The binder covered a mostly helical surface of an SCP-2 family sterol carrier protein from Oceanospirillaceae, where exposed methionines and other nonpolar side chains lay among charged residues and loops. The structures and outcomes described here were all computed, and none was measured in an experiment.

Target sequence: MLRGLLKLNAKRYQLKNKKEVLEMSELQSIFTQMEQRFNPSAAEGTDAIFQYEISDAGHWVVTVQDSQCTIAEGDSDEATVTLRMDSATLEDVMSGETDGMQAFMSGQIQADGDIMLATKLAVLFPIA

Starting sequence of the 73-residue minibinder: NDGYTEEEKAVMIAELAAEKDALYQEMFPEFDELNAELKRQGIKNKRPAAMKVIRRPFMKMLPIINRIAELKQ

The predicted pose of the binder on its target:
């Protein structure tokens, strides 16, 4: 009896954690795929901190330094450029459905700070 | 309908995307040179200069972007 109760409680605990991970992973998946596309050769001589503010979802930071890329949820006081968009725009640009430069020029992506660094995103993180 | 299969459209889109990327890459030496000059001058608000540099390449890319969008309809 006691052994069965411990097994049941562990199962219920694992179910709860899986649901939370799945819900948290939707934006995480998009930024993880972006990280996998990172081109270190294009990053030579470029250090940048890209702050993403996704208006209906959350904030993410993409750091490019020493030809390496890291991605974390949250904000950076040291962001060199801030990109603001909704989650639909993020999905469309990351999937290649919408051209990133056109999204910027049309106002779907708002950029503050070093906009010229933002133009390097397409070569740092190539999209089809 | 436009008379192309989905496979034909995918190939056409890939070729157009490659042409767009080539135009995009041609402008980066000019961006790097401008960025270095603005840094030497101590100019921190790069938006006016960046928009001047982006406009001409974007006008060359725009027909390609529009054609890709048409093929995806």
């Amino acid at each position: 009896m006691l052994r069965g109760l411990l097994k049941l409680n562990a199962k219920r605990y694992q179910l709860k954690n899986k649901k939370e991970v799945l819900e948290m992973s939707e934006l995480q998946s998009i930024f993880t795929q972006m990280e996998q596309r990172f081109n270190p050769s294009a990053a030579e001589g470029t250090d940048a901190i890209f702050q993403y503010e996704i208006s209906d979802a959350g904030h993410w930071v993409v750091t490019v330094q020493d030809s390496q890329c890291t991605i974390a949820e949250g904000d950076s006081d040291e962001a060199t450029v801030t990109l603001r968009m909704d989650s639909a725009t993020l999905e469309d640009v990351m999937s290649g459905e919408t051209d990133g430069m056109q999204a910027f020029m049309s106002g779907q992506i708002q950029a503050d700070g070093d906009i010229m660094l933002a133009t390097k995103l397409a070569v740092l993180f190539p999209i089809a | 309908n436009d008379g192309y299969t989905e496979e034909e459209k995918a190939v056409m889109i890939a070729e157009l995307a490659a042409e767009k990327d080539a135009l995009y890459q041609e402008m980066f030496p000019e961006f790097d040179e401008l960025n270095a000059e603005l840094k030497r001058q101590g100019i921190k608000n790069k938006r006016p200069a960046a928009m001047k540099v982006i406009r001409r390449p974007f006008m060359k890319m725009l027909p390609i972007i529009n054609r890709i969008a048409e093929l995806k309809q």

Two binder helices made the contacts. Each design introduced swaps into the parent sequence, meaning the best binder up to that point.

## Design 1

With Asp21Ala and Ala22Gly, predicted binding came out stronger than for the starting sequence. Neither position, both in the first helix, held a steady target contact before or after, and the binder's Tyr24 lost a hydrogen bond to the backbone of target Thr119. The contacts did not explain the gain. Both swaps were carried forward.

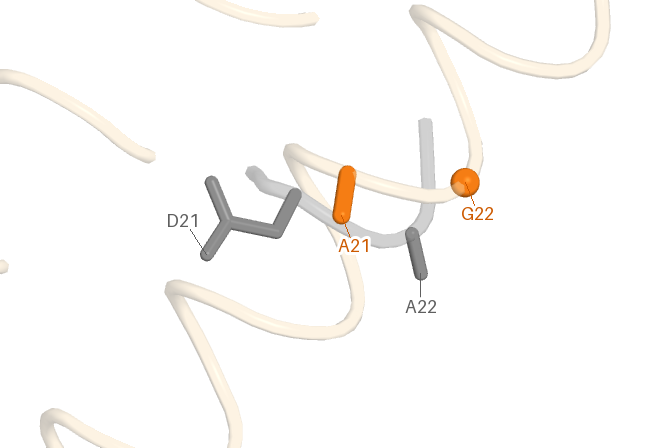
Asp21Ala and Ala22Gly, with old side chains gray and new ones orange; target residues, blue in the close-ups, are too distant to appear here. In every panel, a dashed line is a polar contact in that particular model; a bond that most other predictions lack is treated as absent in the text.

## Design 2

The Phe31Leu and Leu62Lys variant's affinity was estimated to be close to the parent's. In the first helix, leucine packed against target Met116 and Thr119 as phenylalanine had, suggesting that a smaller nonpolar group could serve here. Position 62, in the second helix, only grazed target Gln102 with either side chain. The parent stayed unchanged.

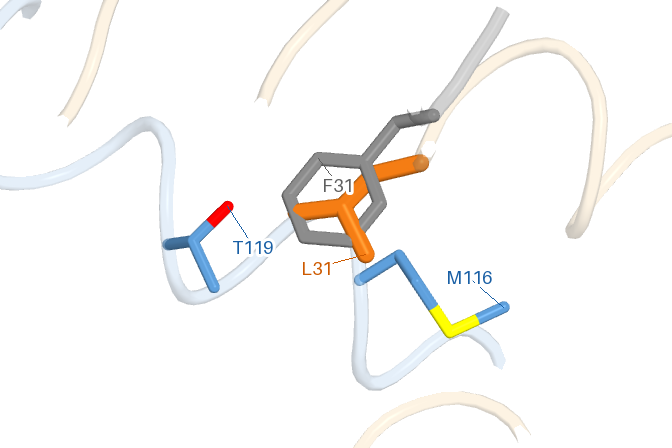
Phe31Leu beside target Met116 and Thr119.

## Design 3

Phe58Val with Lys72Tyr likely favored complex formation, according to the prediction. Valine kept the second helix's contacts with target Met101, Gln102 and Met105 using less bulk. Near the binder's C-terminus, lysine had hydrogen-bonded to the backbone of target Gly96; tyrosine bonded to that of Ser95 instead and packed against Ser95 and Glu97.

Elsewhere, binder Tyr24 gained a hydrogen bond to target Asp99, and binder Ala17 reached target Ile127. The helices may have settled into a better fit, though neither swap could be credited alone. This became the parent sequence.

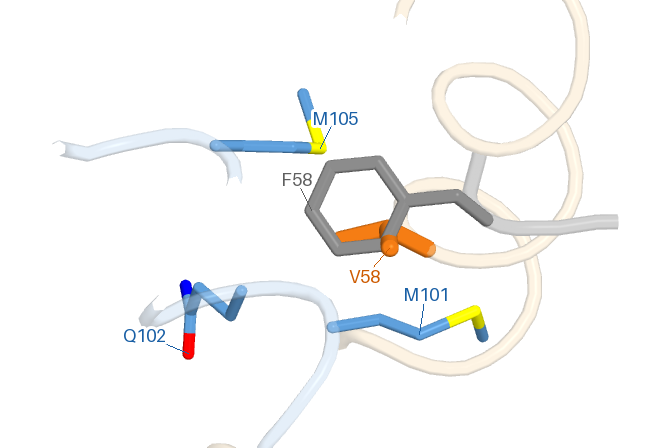
Phe58Val beside target Met101, Gln102 and Met105.

## Design 4

In the modelled complex, the Phe31Leu and Val58Phe variant bound less favorably than the parent. Leucine kept target Met116 and Thr119 but missed Met101, which Phe31 reached in this parent. Phenylalanine at 58 touched the same residues as valine, while the binder's Tyr24 and Ala17 lost their newly gained contacts. Extra bulk at 58 may have disturbed the fit. Neither swap was kept.

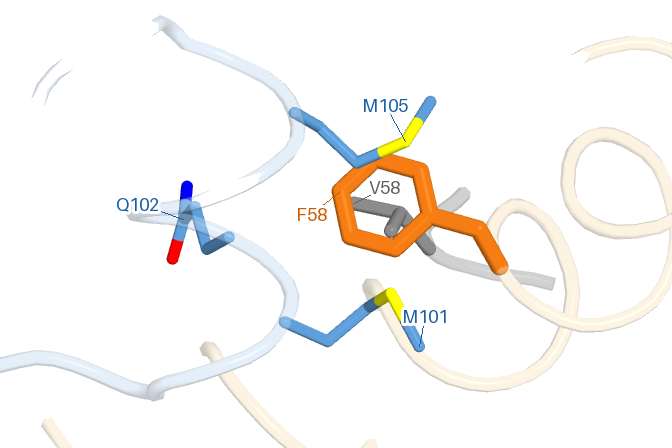
Val58Phe beside target Met101, Gln102 and Met105.

## Design 5

Under Asn35His and Ile68Met, predicted affinity fell sharply. Histidine kept asparagine's packing against target Asp114 and Met116, adding a hydrogen bond to Asp114 and contact with Leu117. However, the binder's Lys39 lost its salt bridge to Asp114, so the larger ring may have displaced a useful partner. Methionine at 68 lost isoleucine's faint contact with target Gly96 and Glu97. The parent was retained.

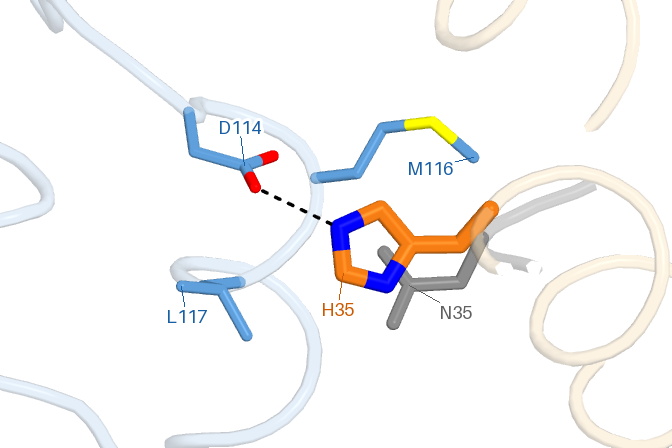
Asn35His near target Asp114, Met116 and Leu117, with the old binder laid onto the new pose.

## Design 6

For Phe31Leu with Arg47Trp, the predicted call was greatly reduced binding. No reliable placement of the binder emerged, so new contacts could not be read. In the parent's second helix, Arg47 packed against target Phe104 and hydrogen-bonded to the backbones of Phe104 and Met105. A rigid tryptophan probably could not reproduce that arrangement, although Phe31Leu may also have contributed. Both were dropped.

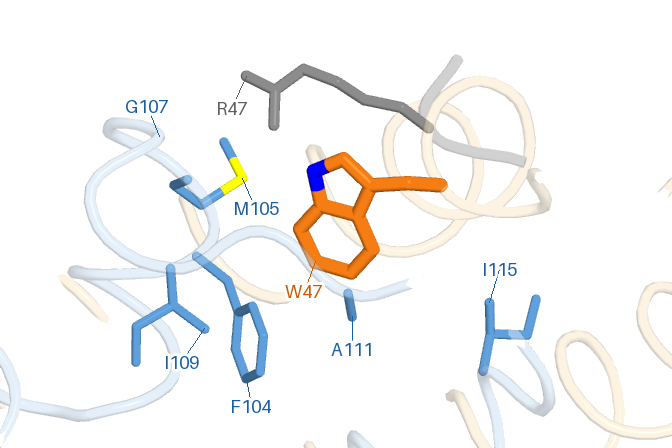
Arg47Trp near target Phe104, Met105 and Ile115.

## Design 7

With Arg47Leu and Ile68Arg, computed binding came out far weaker than for the parent. Leucine still packed against target Phe104 but had no polar group to make arginine's backbone hydrogen bonds. The new Arg68 bonded to the backbones of target Ser95 and Gly96, which isoleucine could not do, yet this did not rescue the design. Nonpolar contact alone seemed insufficient at 47. The parent stood.

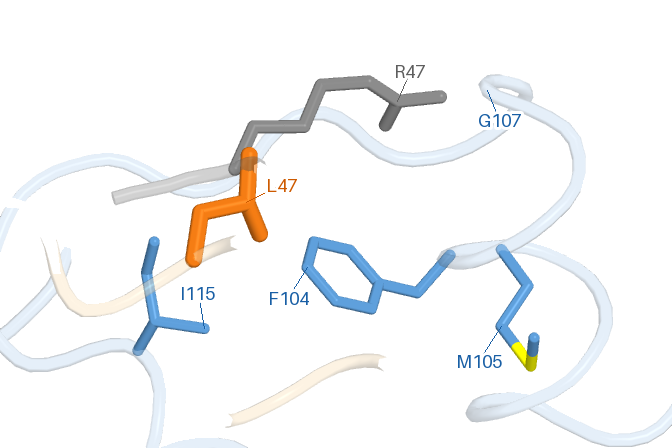
Arg47Leu near target Phe104 and Met105.

## Design 8

The Tyr24Ala and Arg47Leu variant's affinity was estimated to be far below the parent's, and its position on the target was uncertain. In the first helix, Tyr24 had packed against target Asp99, Met101, Thr119 and Ala122, with hydrogen bonds to Asp99 and the Met101 backbone. Alanine offered neither ring nor hydroxyl. Since Arg47 went too, the cost of each swap was unclear. Neither was adopted.

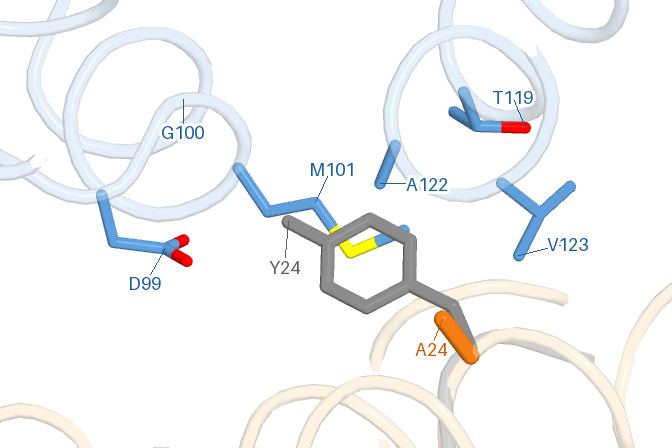
Tyr24Ala near target Asp99, Met101, Thr119 and Ala122.

## Design 9

Lys46Tyr with Ala69Leu was predicted to disfavor complex formation strongly, and no convincing bound arrangement appeared. The binder's Lys46 had lain against target Gly113 and Ile115, forming a salt bridge with Asp114 and a hydrogen bond to the Gly113 backbone. Tyrosine lacked the charge for this acidic loop. Leucine may also have crowded the spot where Ala69 brushed target Glu97. Both were discarded.

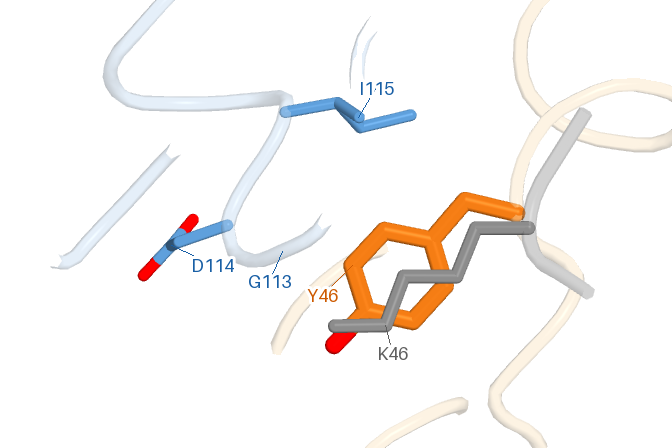
Lys46Tyr beside target Gly113, Asp114 and Ile115.

## Design 10

When modelled with the target, the Val58Phe and Tyr72Arg variant bound less favorably than the parent. Arginine traded tyrosine's contacts with target Ser95 and Glu97 for backbone hydrogen bonds to Gly96 and Ala128. Phenylalanine had valine's partners, but binder Tyr24 again lost its hydrogen bond to target Asp99. That echo of design 4 suggested valine allowed the better fit. The parent remained.

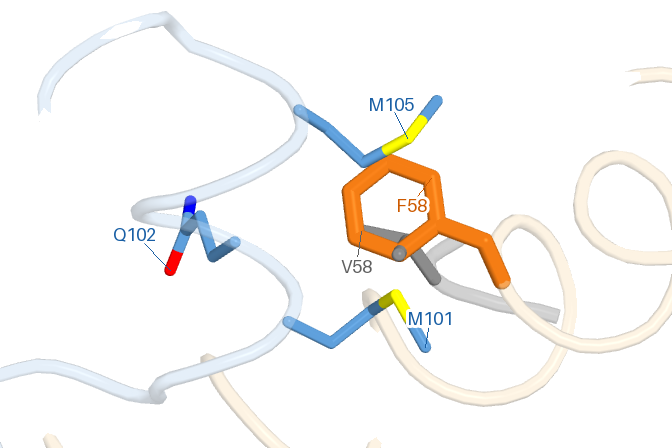
Val58Phe against target Met101, Gln102 and Met105.

## Design 11

Under Phe28Ser and Phe31Thr, expected affinity dropped steeply. Phe28 had covered target Thr119, Lys120 and Val123, whereas serine only skimmed Lys120. Threonine at 31 kept target Met116 but lost Met101 and Thr119. These small polar side chains probably left too much nonpolar surface uncovered along the first helix. Neither went forward.

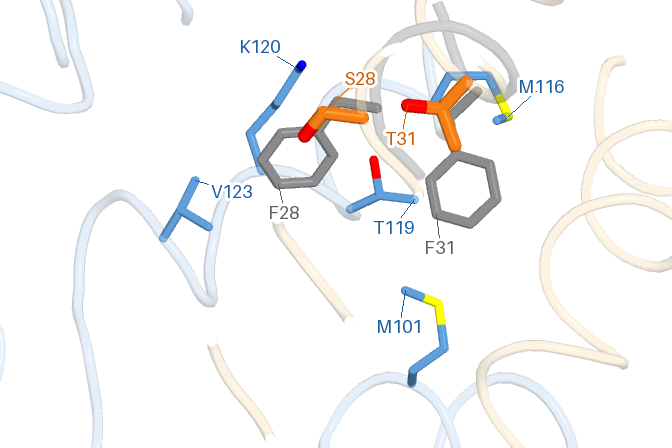
Phe28Ser and Phe31Thr near target Met101, Met116, Thr119, Lys120 and Val123.

## Design 12

The prediction for Gln25Met with Leu34Met was reduced binding. Position 25 remained at the fringe, scarcely reaching target Val123, while methionine at 34 lost leucine's packing against target Met116. The binder also shifted, and its Lys20 and Tyr24 lost contacts with target Asp99. Branched leucine may have steadied the first helix better than flexible methionine. The parent was kept.

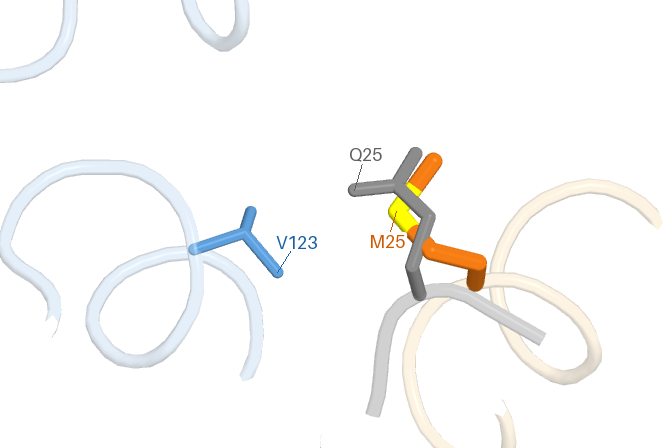
Gln25Met near target Val123.

## Design 13

With Leu34Met and Asn35Val, predicted binding came out much weaker than for the parent, without a dependable docked structure. Both original residues had packed against target Met116, and Asn35 also met Asp114. Valine may have suited that charged neighbor poorly, and it is less comfortable in helices, but its effect could not be separated from methionine's. Both were set aside.

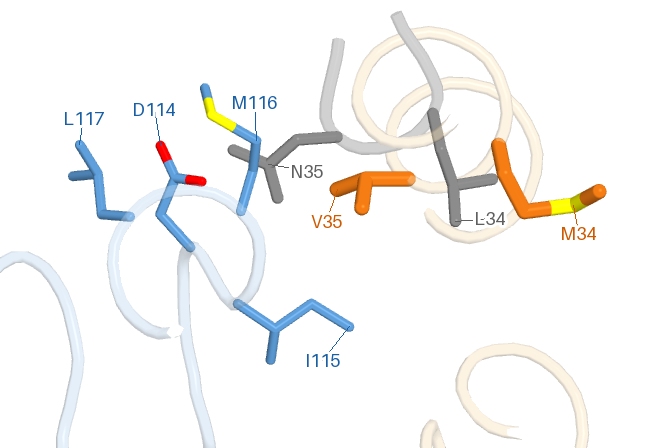
Leu34Met and Asn35Val near target Asp114, Met116 and Leu117.

## Design 14

The Phe31Leu and Val58Pro variant's affinity was estimated to be far lower than the parent's, and its binding mode was unresolved. Both positions had touched target Met101. Proline lacks the backbone hydrogen a helix needs, so it may have distorted the second helix where Val58 met the target. Neither swap was retained.

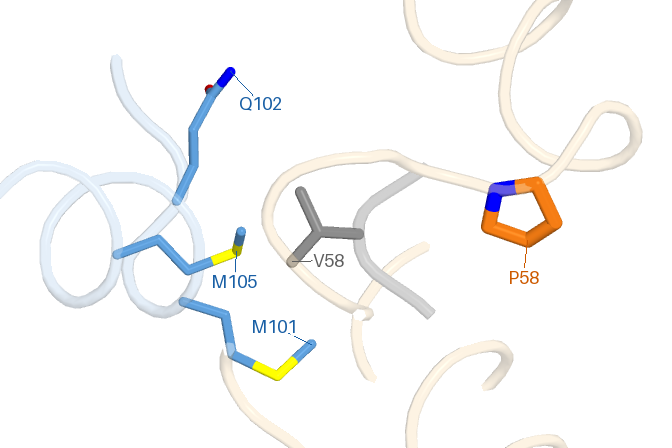
Val58Pro near target Met101, Gln102 and Met105, with the variant laid onto the earlier design's pose.

## Design 15

Arg47Ile with Ala69Ile likely disfavored complex formation heavily; the prediction could not place the binder with confidence. Isoleucine at 47 could not supply arginine's hydrogen bonds to the backbones of target Phe104 and Met105, consistent with the earlier replacements there. Added bulk at 69, beside target Glu97, was another possible cause. The parent carried on.

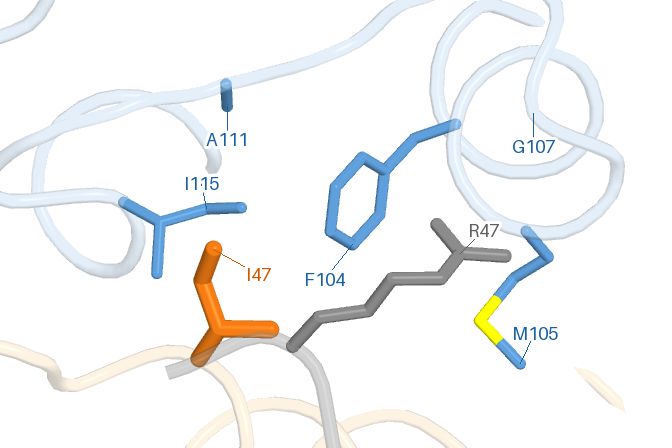
Arg47Ile near target Phe104, Met105 and Ile115.

## Design 16

In the computed complex, the Gln25Ala and Lys46Leu variant bound less favorably than the parent. Alanine, like glutamine, made only marginal contact with target Val123. Leucine hardly reached the target's Gly113 to Ile115 stretch, giving up lysine's salt bridge and hydrogen bond. As with tyrosine at 46, the missing charge was a plausible cause. Both swaps were left behind.

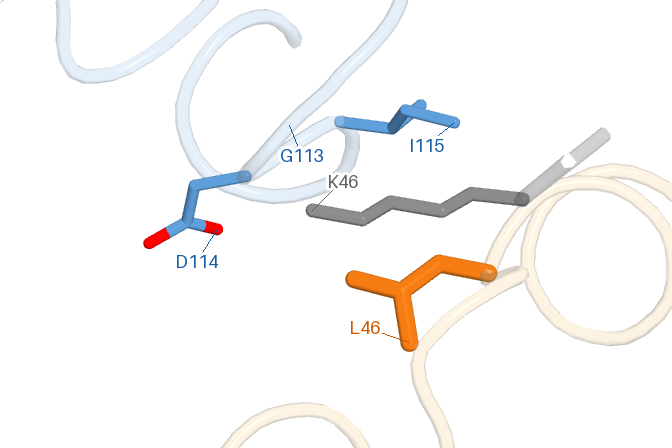
Lys46Leu beside target Gly113, Asp114 and Ile115.

## Design 17

Under Tyr24Val and Tyr72Pro, predicted affinity went down markedly, and no trustworthy complex emerged. Valine lacked Tyr24's reach and its hydroxyl for bonding near target Asp99 and Met101. Proline removed the ring that had rested on target Ser95 and Glu97. Either loss could have mattered, and neither swap was kept.

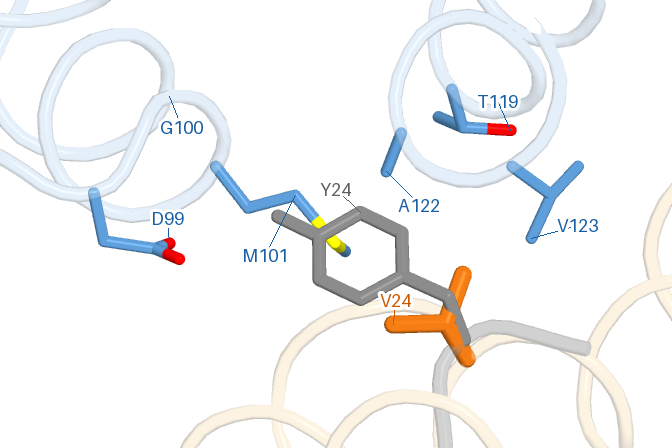
Tyr24Val near target Asp99, Met101, Thr119 and Ala122.

## What the predictions favored

The best overall was design 3, carrying Asp21Ala, Ala22Gly, Phe58Val and Lys72Tyr. It was predicted to bind far better than the starting sequence, with a confidently modelled interface.

Final sequence: NDGYTEEEKAVMIAELAAEKAGLYQEMFPEFDELNAELKRQGIKNKRPAAMKVIRRPVMKMLPIINRIAELYQ

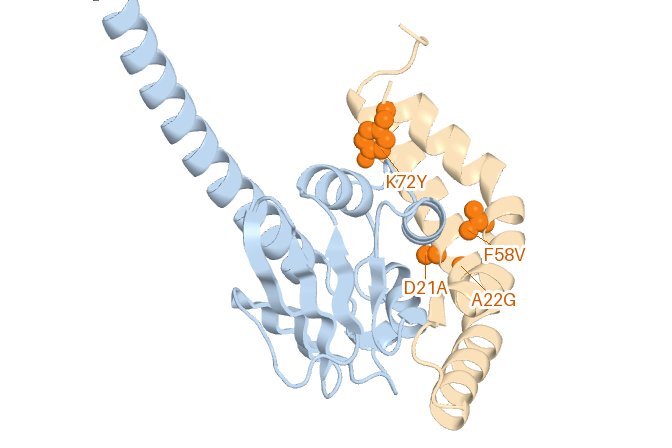
The final complex, with the target pale blue, the binder pale orange and side chains that differ from the start as orange spheres.

Because swaps came in pairs, preferences at single positions remained inferences. The predictions favored nonpolar cover over the target's Met101, Phe104, Met105, Met116 and Thr119. On the binder, that meant phenylalanines at 28 and 31 (leucine at 31 was tolerated in one early design), leucine at 34 and compact valine at 58, alongside the untested Met51 and Ile54.

Around that patch, they favored specific polar partners from the binder: Tyr24 for target Asp99 and the Met101 backbone, Lys46 and Asn35 beside target Asp114, Arg47 for the backbones of target Phe104 and Met105, and Tyr72 against target Ser95 and Glu97.

They argued against replacing those polar partners with nonpolar side chains, shrinking both phenylalanines to small polar residues, or putting proline or extra bulk at 58. New hydrogen bonds did not ensure better predicted binding when established contacts were lost alongside them.